The target was a gamma-glutamylcyclotransferase family protein from Nocardia.

Target sequence: MERFETPDADTRAVAPIGNGTADPRRLGFVRGVDDVLFVYGTLQFPAVLIELLGHCPSLEPVEVSGWRVAALPGRLYPGLVSRPASVAGGVLLTGLADAEWKVLDAFEDAEYDLSPLVVPGHARVLTYVWTAEVSPEDWDADRFALDHLAEFTARCVRWRAGLSTF

Starting minibinder sequence: RTRAQRMYLRALRLQRRLAREQRARRRRGEDPELVDRLSRIVQRSINAMDAGSLELREEEEREAARRAQ

Here is the predicted structure of the unmutated complex.
Amino acid sequence: MERFETPDADTRAVAPIGNGTADPRRLGFVRGVDDVLFVYGTLQFPAVLIELLGHCPSLEPVEVSGWRVAALPGRLYPGLVSRPASVAGGVLLTGLADAEWKVLDAFEDAEYDLSPLVVPGHARVLTYVWTAEVSPEDWDADRFALDHLAEFTARCVRWRAGLSTF
Amino acid sequence: RTRAQRMYLRALRLQRRLAREQRARRRRGEDPELVDRLSRIVQRSINAMDAGSLELREEEEREAARRAQ
């Protein structure tokens, strides 16, 4: 059963857009606490992680060559796409339990794929790769944090409360 | 004591732990740019938690005003 968003609402473009259900296909490779998640957008902020998970997982800052953190048309959150000359900055989240993987996957746009990522020094890294169109601009994490993070975090509270009712 | 206060304190403890890790990485000759980026991300999160607390307080004040009609 599909949910349809109301057209032309600013709040819908800002809101977390997962349908509240983890995708078993997307999570099929995940081995829980043994896998590491590279995040480069809204999930790199402790304010968001704490609202979604109730705590902040272990964070390790990294850069990953060959990837671009791109702005997305009509969305406040970014996408990761392959670009040989680019470097994507972000963090590694470690120690995620199975339930936490499900919450984060339920939070993520259906147009992401969960894919392996080569990060030196780490054996099993996964990341959400964007599969649709991107904007020409790179995504600006600092501008997002200044302009949108507080409101985005407040919406995560409501999203998470709605998820709990399942 | 409140949930918002507990989460804010967790973020401050995180900032302290990351500062220690940042210094350790610098002693090992590791990339200082990652340290700067992460410190900014954590600080922006702390600031956002402050703004979110103000929004909740303002909403409660509006509700109280409606109830007092």
């Amino acid at each position: 059963m599909e949910r349809f968003e109301t057209p032309d609402a600013d709040t819908r473009a800002v809101a977390p857009i997962g349908n509240g259900t983890a995708d078993p296909r997307r999570l099929g490779f995940v081995r829980g606490v043994d896998d590491v998640l590279f995040v480069y957008g809204t999930l790199q902020f402790p304010a968001v992680l704490i609202e979604l998970l109730g705590h902040c997982p272990s964070l390790e800052p990294v850069e990953v060559s060959g990837w671009r953190v791109a702005a997305l048309p009509g969305r406040l959150y970014p996408g990761l796409v392959s670009r040989p000359a680019s470097v994507a900055g972000g963090v590694l989240l470690t120690g995620l339990a199975d339930a936490e993987w499900k919450v984060l996957d339920a939070f993520e746009d259906a147009e992401y794929d969960l894919s392996p990522l080569v990060v030196p020094g780490h054996a099993r890294v996964l990341t959400y790769v964007w599969t649709a169109e991107v904007s020409p601009e790179d995504w600006d994490a600092d501008r997002f944090a200044l302009d949108h993070l507080a409101e985005f975090t407040a919406r995560c509270v409501r999203w998470r409360a709605g998820l709990s009712t399942f | 004591r409140t949930r918002a206060q507990r989460m804010y304190l967790r973020a401050l403890r995180l900032q302290r732990r990351l500062a220690r890790e940042q210094r350790a990485r610098r002693r090992r000759g590791e990339d200082p740019e990652l340290v700067d980026r992460l410190s900014r991300i954590v600080q922006r999160s702390i600031n956002a938690m402050d703004a979110g607390s103000l929004e909740l307080r303002e909403e409660e004040e509006r509700e109280a005003a409606r109830r007092a009609q």

Every structure and every effect on binding described here came from a model's predictions, and none was measured.

The first candidate combined I41A and R44Q, both in the binder's second helix, and was predicted to weaken binding greatly. I41 had rested against target Q44 and F45, while R44 had formed a salt bridge with target D142 and lain against A145. The model could not place the edited binder reliably. Shrinking a hydrophobic side chain and removing a charge could each have cost it an anchor, but this candidate did not separate the two.

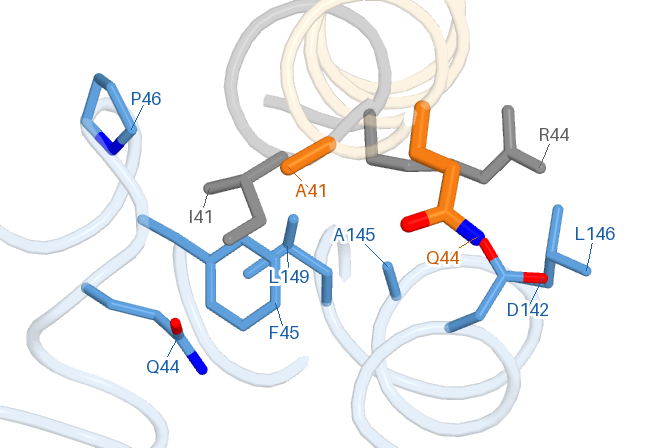
I41A and R44Q laid onto the earlier pose near target Q44, F45, D142 and A145, with old side chains in gray, new ones in orange and target residues in blue. These views use one predicted model apiece and draw its polar contacts as dashes; the text counts only contacts that most of the models share.

I41A alone underperformed the starting design in silico, though by less than the pair had. The binder's position was again uncertain. Alanine probably could not cover target Q44 and F45 as the branched isoleucine had, and the milder loss suggested that R44Q had added a cost of its own.

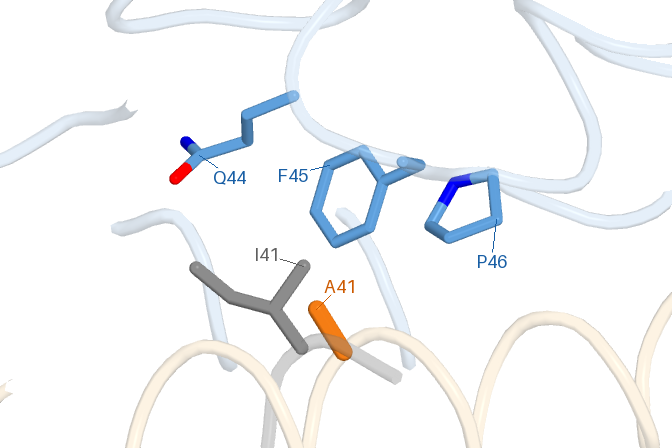
I41A beside target Q44, F45 and P46.

E60D, in the binder's second helix, gave a large predicted gain and became the best design so far. Neither the glutamate nor the shorter aspartate held a steady contact with the target, but the first helix shifted its contacts. Binder R10 took over from R3 in the salt bridge with target E51, and binder R17 settled against target C56 and hydrogen-bonded to its backbone. Binder M7 lost its contact with target I50. The benefit appeared to be indirect, and the contacts did not show how the edit caused it.

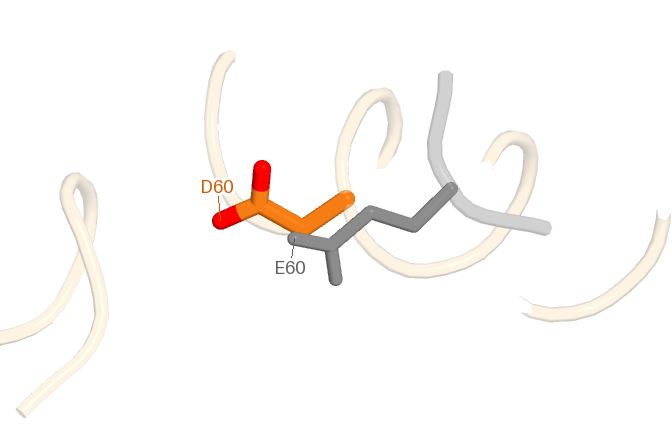
E60D, with the old binder laid onto the new pose and no target residue close enough to be drawn.

With D60 carried forward, R44A and E55I together were far inferior by the score. Binder R44 had paired with target D142 and lain along A145 and L146, whereas binder E55 had only grazed target E151 and A154. No dependable pose emerged. Alanine offered neither arginine's charge nor its long aliphatic stem, but the loss could not be assigned to one edit.

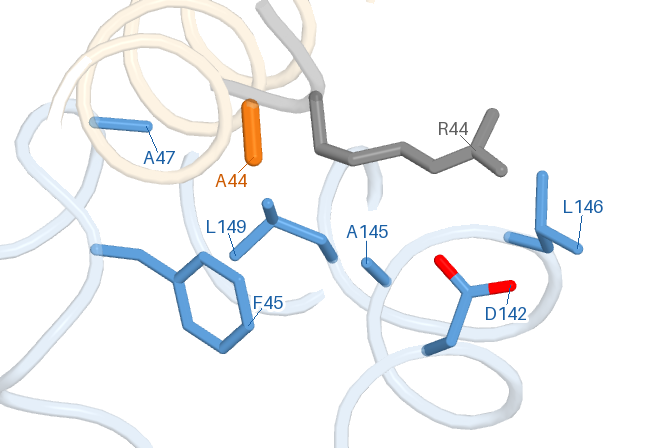
R44A laid onto the earlier pose near target D142, A145 and L146.

A48H brought a large predicted loss. The binder's alanine, in the second helix, had sat against target L149 and A150, and with histidine the model found no convincing arrangement. A methyl group lets two helices approach closely, so the bulkier, more polar ring probably did not fit between them.

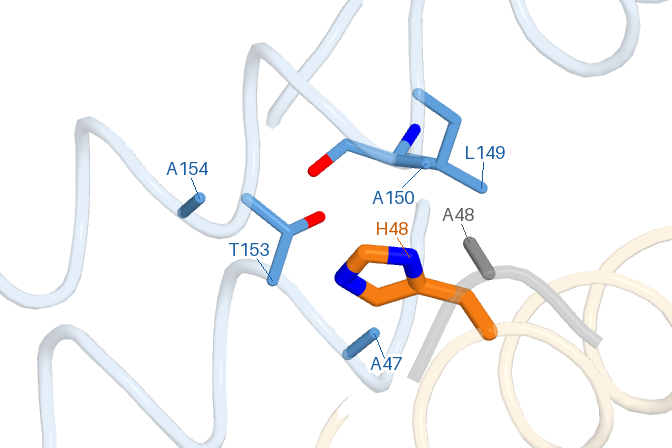
A48H among target A47, L149, A150 and T153.

On its own, E55I fell far below the best design so far in silico. The binder's glutamate had made only glancing contact with target E151 and A154, yet replacing it left the whole pose in doubt. Those contacts did not explain the result. It did show that the earlier double edit was no proof against R44A.

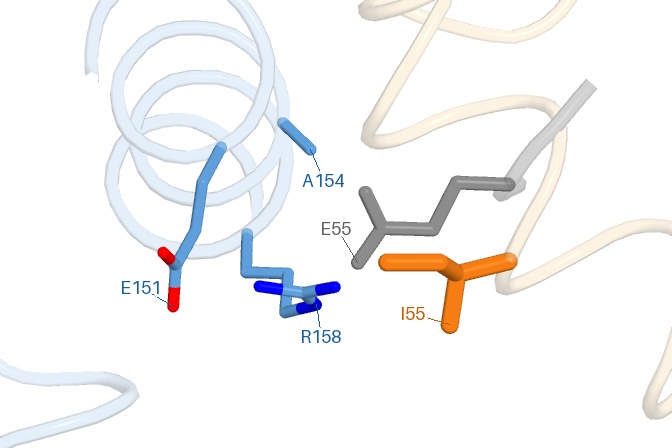
E55I laid onto the earlier pose near target E151, A154 and R158.

R1M, at the binder's N-terminus, was predicted to weaken binding sharply. The arginine had no lasting contact with the target, and the methionine version could not be placed with confidence. The edit removed a positive charge, but no local interaction accounted for the loss.

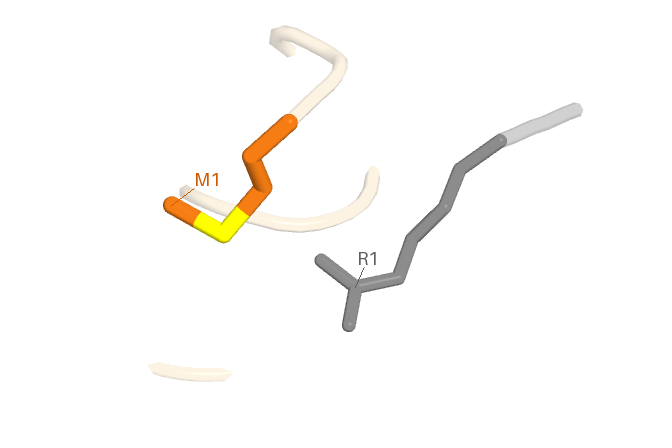
R1M laid onto the earlier pose, with no target residue close enough to be drawn.

The next candidate, A48E, underperformed by a wide margin in silico. The snug contact of binder A48 with target L149 and A150 gave way to an unresolved pose. Like histidine, glutamate was probably too large for the site, and it would also have brought a charge against a nonpolar surface.

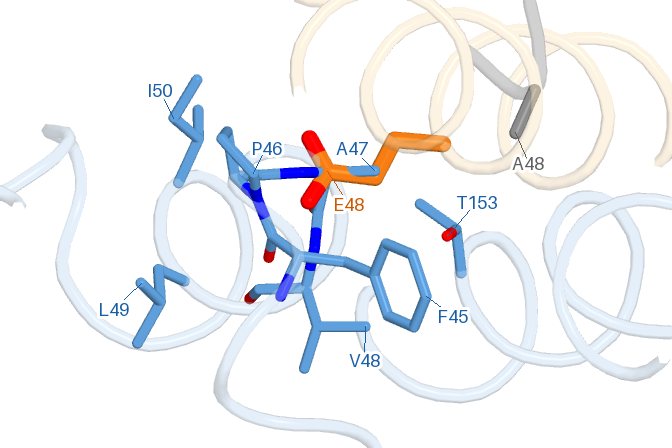
A48E laid onto the earlier pose near target P46, A47, I50 and T153.

Pairing L38F with E55I produced a large predicted loss. Binder L38, in the second helix, had rested on target L59 and P61, and binder E55 had been at the fringe of target E151 and A154. The model did not settle on a placement. Since E55I alone had fared very poorly in the same background, this candidate said little about phenylalanine at position 38.

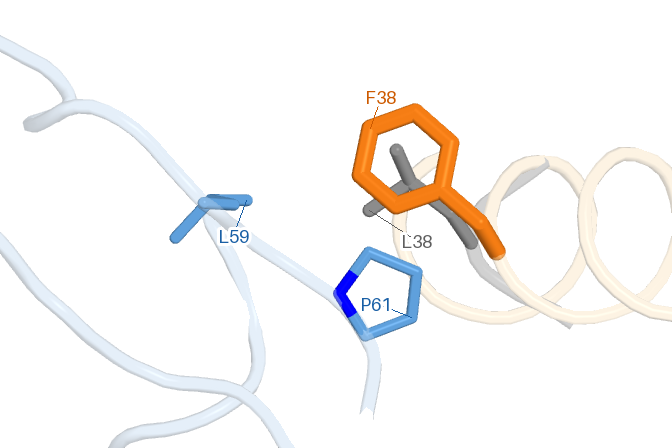
L38F laid onto the earlier pose beside target L59 and P61.

A48I was inferior by the score, though less so than histidine or glutamate at that position. The isoleucine kept the contacts with target L149 and A150 and also reached A47 and T153. Elsewhere, the salt bridges from binder R10 to target E51 and from binder R44 to target D142 disappeared. Binder R37 traded its hydrogen bond to the backbone of target V62 for bonds to Q44 and the G89 backbone. A nonpolar side chain seemed easier to accommodate here, but its bulk probably displaced the binder enough to cost more than it added.

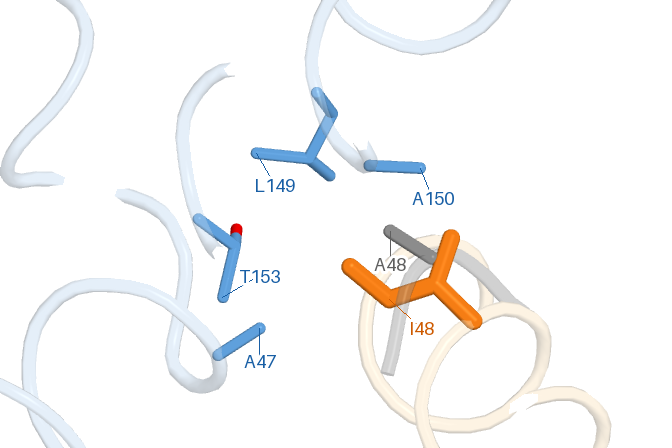
A48I against target A47, L149, A150 and T153.

I41Q was predicted to weaken binding severely. With glutamine in place of the isoleucine that had covered target Q44 and F45, the binder had no well-defined position. Taken with I41A, this suggested that the site needed both bulk and hydrophobicity: alanine lacked the reach, and glutamine put a polar amide beside an aromatic ring.

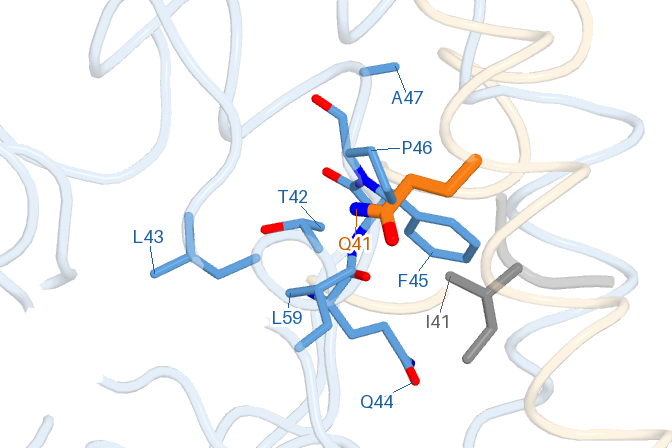
I41Q laid onto the earlier pose near target Q44, F45 and P46.

A large predicted loss followed E59P, late in the binder's second helix. The glutamate had formed a salt bridge with target R158, while the proline made no stable contact. Losing the charge pair was a plausible cause. Proline also lacks the backbone NH used in helical hydrogen bonds and may have disturbed the helix.

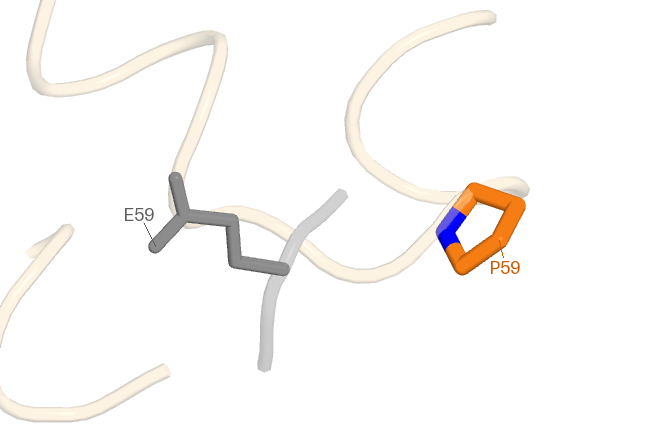
E59P, with the old binder laid onto the new pose and no target residue close enough to be drawn.

R25K, in the binder's first helix, proved far inferior by the score. The arginine had both hydrogen-bonded to the backbone of target L59 and formed a salt bridge with target E60. Lysine merely brushed L59, and the distant bridge between binder R44 and target D142 was lost too. Positive charge alone was apparently insufficient. Arginine's longer, forked end can engage a backbone carbonyl and a carboxylate at once, which lysine does less readily.

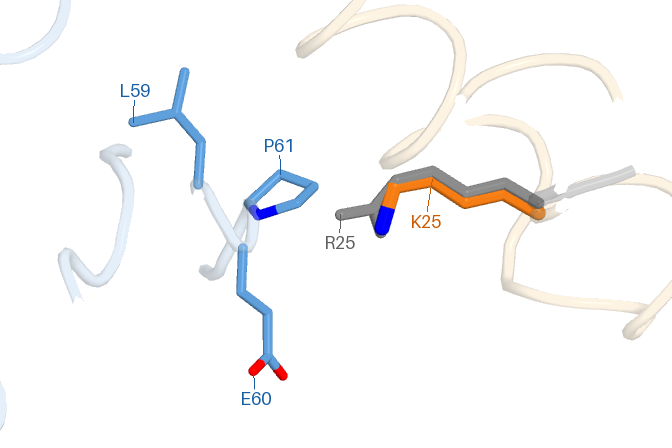
R25K beside target L59, E60 and P61.

E30V and L38F together outperformed the best design so far in silico, and both were carried forward. Binder E30, in the loop between the helices, had been close to the like-charged target E60, whereas valine had no persistent contact. Binder F38 retained the leucine's contacts with target L59 and P61 and extended to V91. Relief of repulsion and fuller coverage of a hydrophobic patch were both plausible, and neither edit could take the credit alone.

Around them, binder L14, L18 and R25 gained contacts with target C56, P46 and P61, respectively. Binder R10 drew away from target I50 and binder L34 from target P61, while binder R37 lost its hydrogen bond to the target V62 backbone.

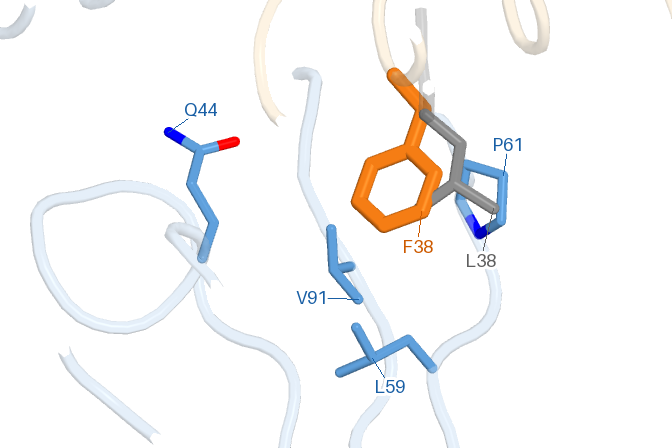
L38F with target Q44, L59, P61 and V91.

Made on this new background, E55I was predicted to strengthen binding, and it joined the best design so far. The glutamate here had no steady partner, while the isoleucine lay against target A150. Binder R3 also came to rest on target V157, and binder M7 on target E51 and T153, although binder S45 lost a hydrogen bond to the target A47 backbone. The same edit had caused a large predicted loss before V30 and F38 were present. Its value therefore depended on the rest of the binder, perhaps because those edits had adjusted the pose so that isoleucine could meet the small nonpolar A150.

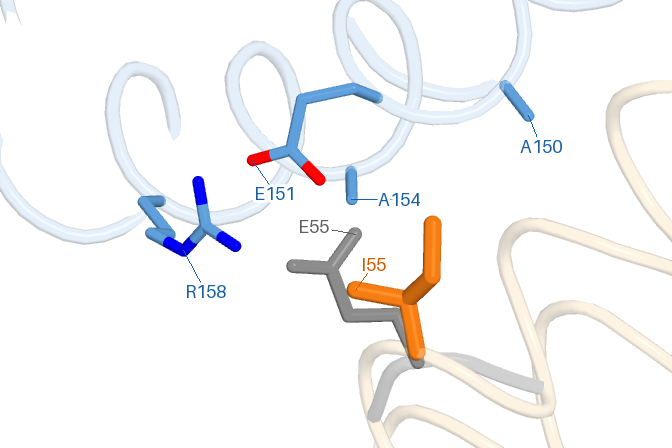
E55I, with the old binder laid onto the new pose, near target A150, E151, A154 and R158.

R3P, near the start of the binder's first helix, left predicted binding essentially unchanged and was not kept. The arginine had leaned on target V157, and the proline only skimmed V157 and R158. Meanwhile, binder I55 and L56 gained contacts with target A154 and R158, respectively, and binder S45 recovered its bond to the target A47 backbone. These may have offset the lost contact, and proline is often tolerated in the first turn of a helix.

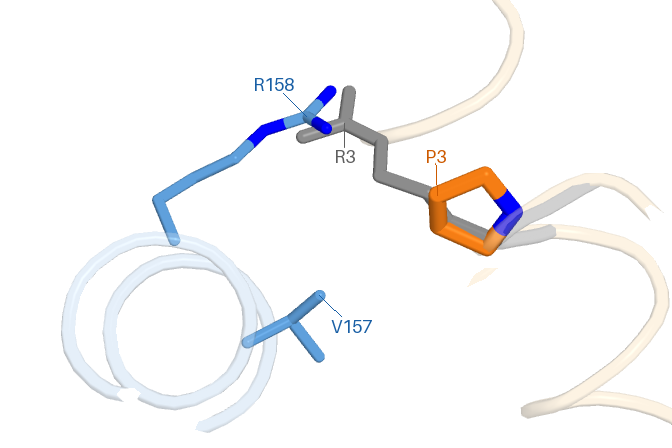
R3P beside target V157 and R158.

The candidate carrying L34R and S45F underperformed heavily in silico. Binder L34 had lain on target V62 and E63, and binder S45 had fitted against target P46 and A47. The edited complex could not be modelled with confidence. Phenylalanine may have been too large for the serine's space, or arginine a poor substitute for leucine's nonpolar contact despite the nearby acid, but the two effects were not separated.

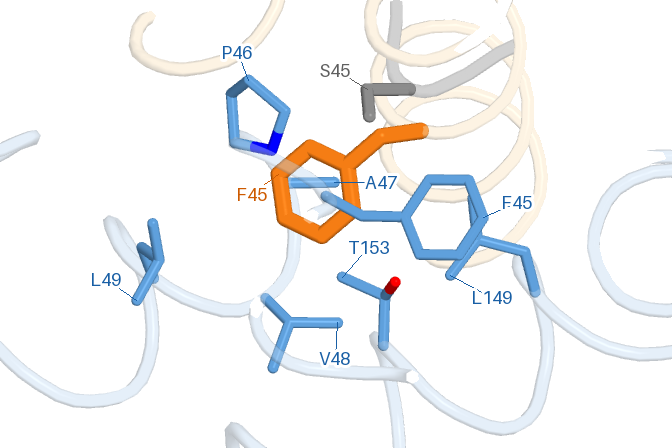
S45F laid onto the earlier pose near target P46, A47 and L149.

E59L was predicted to weaken binding greatly. Binder E59 had been paired with target R158, and with leucine there the pose became uncertain. Because leucine suits helices well, this result suggested that helix disruption was not the whole story for E59P. Both edits had removed the acid facing R158.

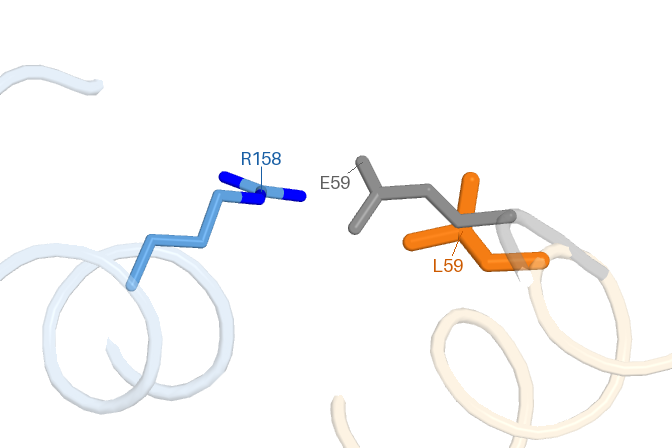
E59L laid onto the earlier pose beside target R158.

M7Q with L34I gave a predicted loss. Binder M7 had lain across target E51 and T153, whereas glutamine scarcely reached E51. Binder I34 kept the contacts with target V62 and E63 and added P61. Binder R28 gained a salt bridge with target E60 and binder S45 a bond to the target A47 backbone, but binder E33 moved near the like-charged target E63. Contacts from binder R3, R10 and I55 to target V157, E51 and A150, respectively, were lost. The pattern suggested loosening around position 7, although neither edit was tested alone.

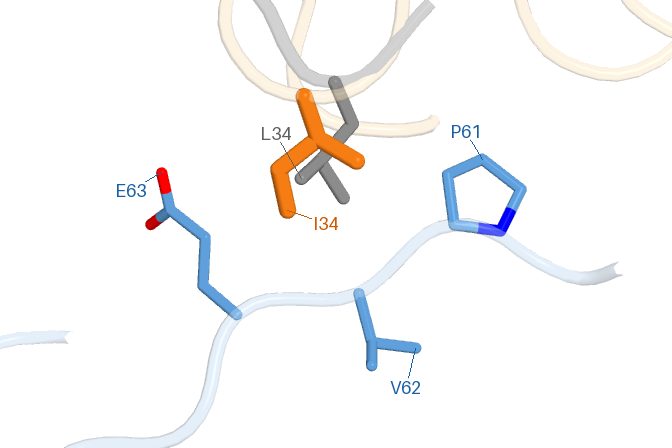
L34I against target P61, V62 and E63.

The best design overall carried E30V, L38F, E55I and E60D. It was far superior to the starting design by the score, and its interface was predicted with confidence.

Final sequence: RTRAQRMYLRALRLQRRLAREQRARRRRGVDPELVDRFSRIVQRSINAMDAGSLILREEDEREAARRAQ

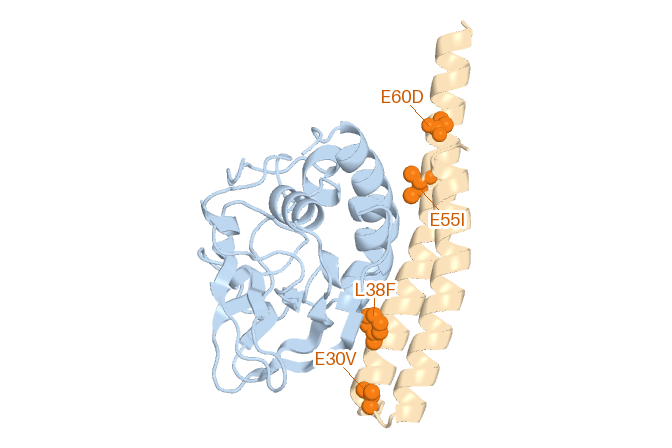
The final complex, with the target in pale blue, the binder in pale orange and side chains that differ from the start as orange spheres.

Overall, the predictions favored a binder whose second helix laid well-fitted nonpolar side chains along the target. The clearest preferences were for a bulky hydrophobe at binder position 41, against target Q44 and F45, and a small alanine at 48, against target L149 and A150. Binder F38 covered target L59, P61 and V91, though its benefit was seen only together with V30. Binder I55 on target A150 helped only once both were present. Binder L34 and S45 were best left alone, on the evidence of paired edits, as was M7 in the first helix.

Around this core, the predictions favored specific polar partners: an arginine at binder position 25 reaching the target L59 backbone, an acid at 59 facing target R158 and, less certainly, an arginine at 44 facing target D142. The first helix also contributed R10 against target E51, R17 along the target C56 and P57 backbone, and L14 and L18 on target P46, none of which was edited. Aspartate at binder position 60 and arginine at 1 were favored without any steady target contact.

The predictions argued against enlarging binder position 48, making 41 smaller or polar, substituting lysine at 25 or removing the acid at 59. They also suggested keeping binder acids away from target E60 and E63, although that effect was never isolated.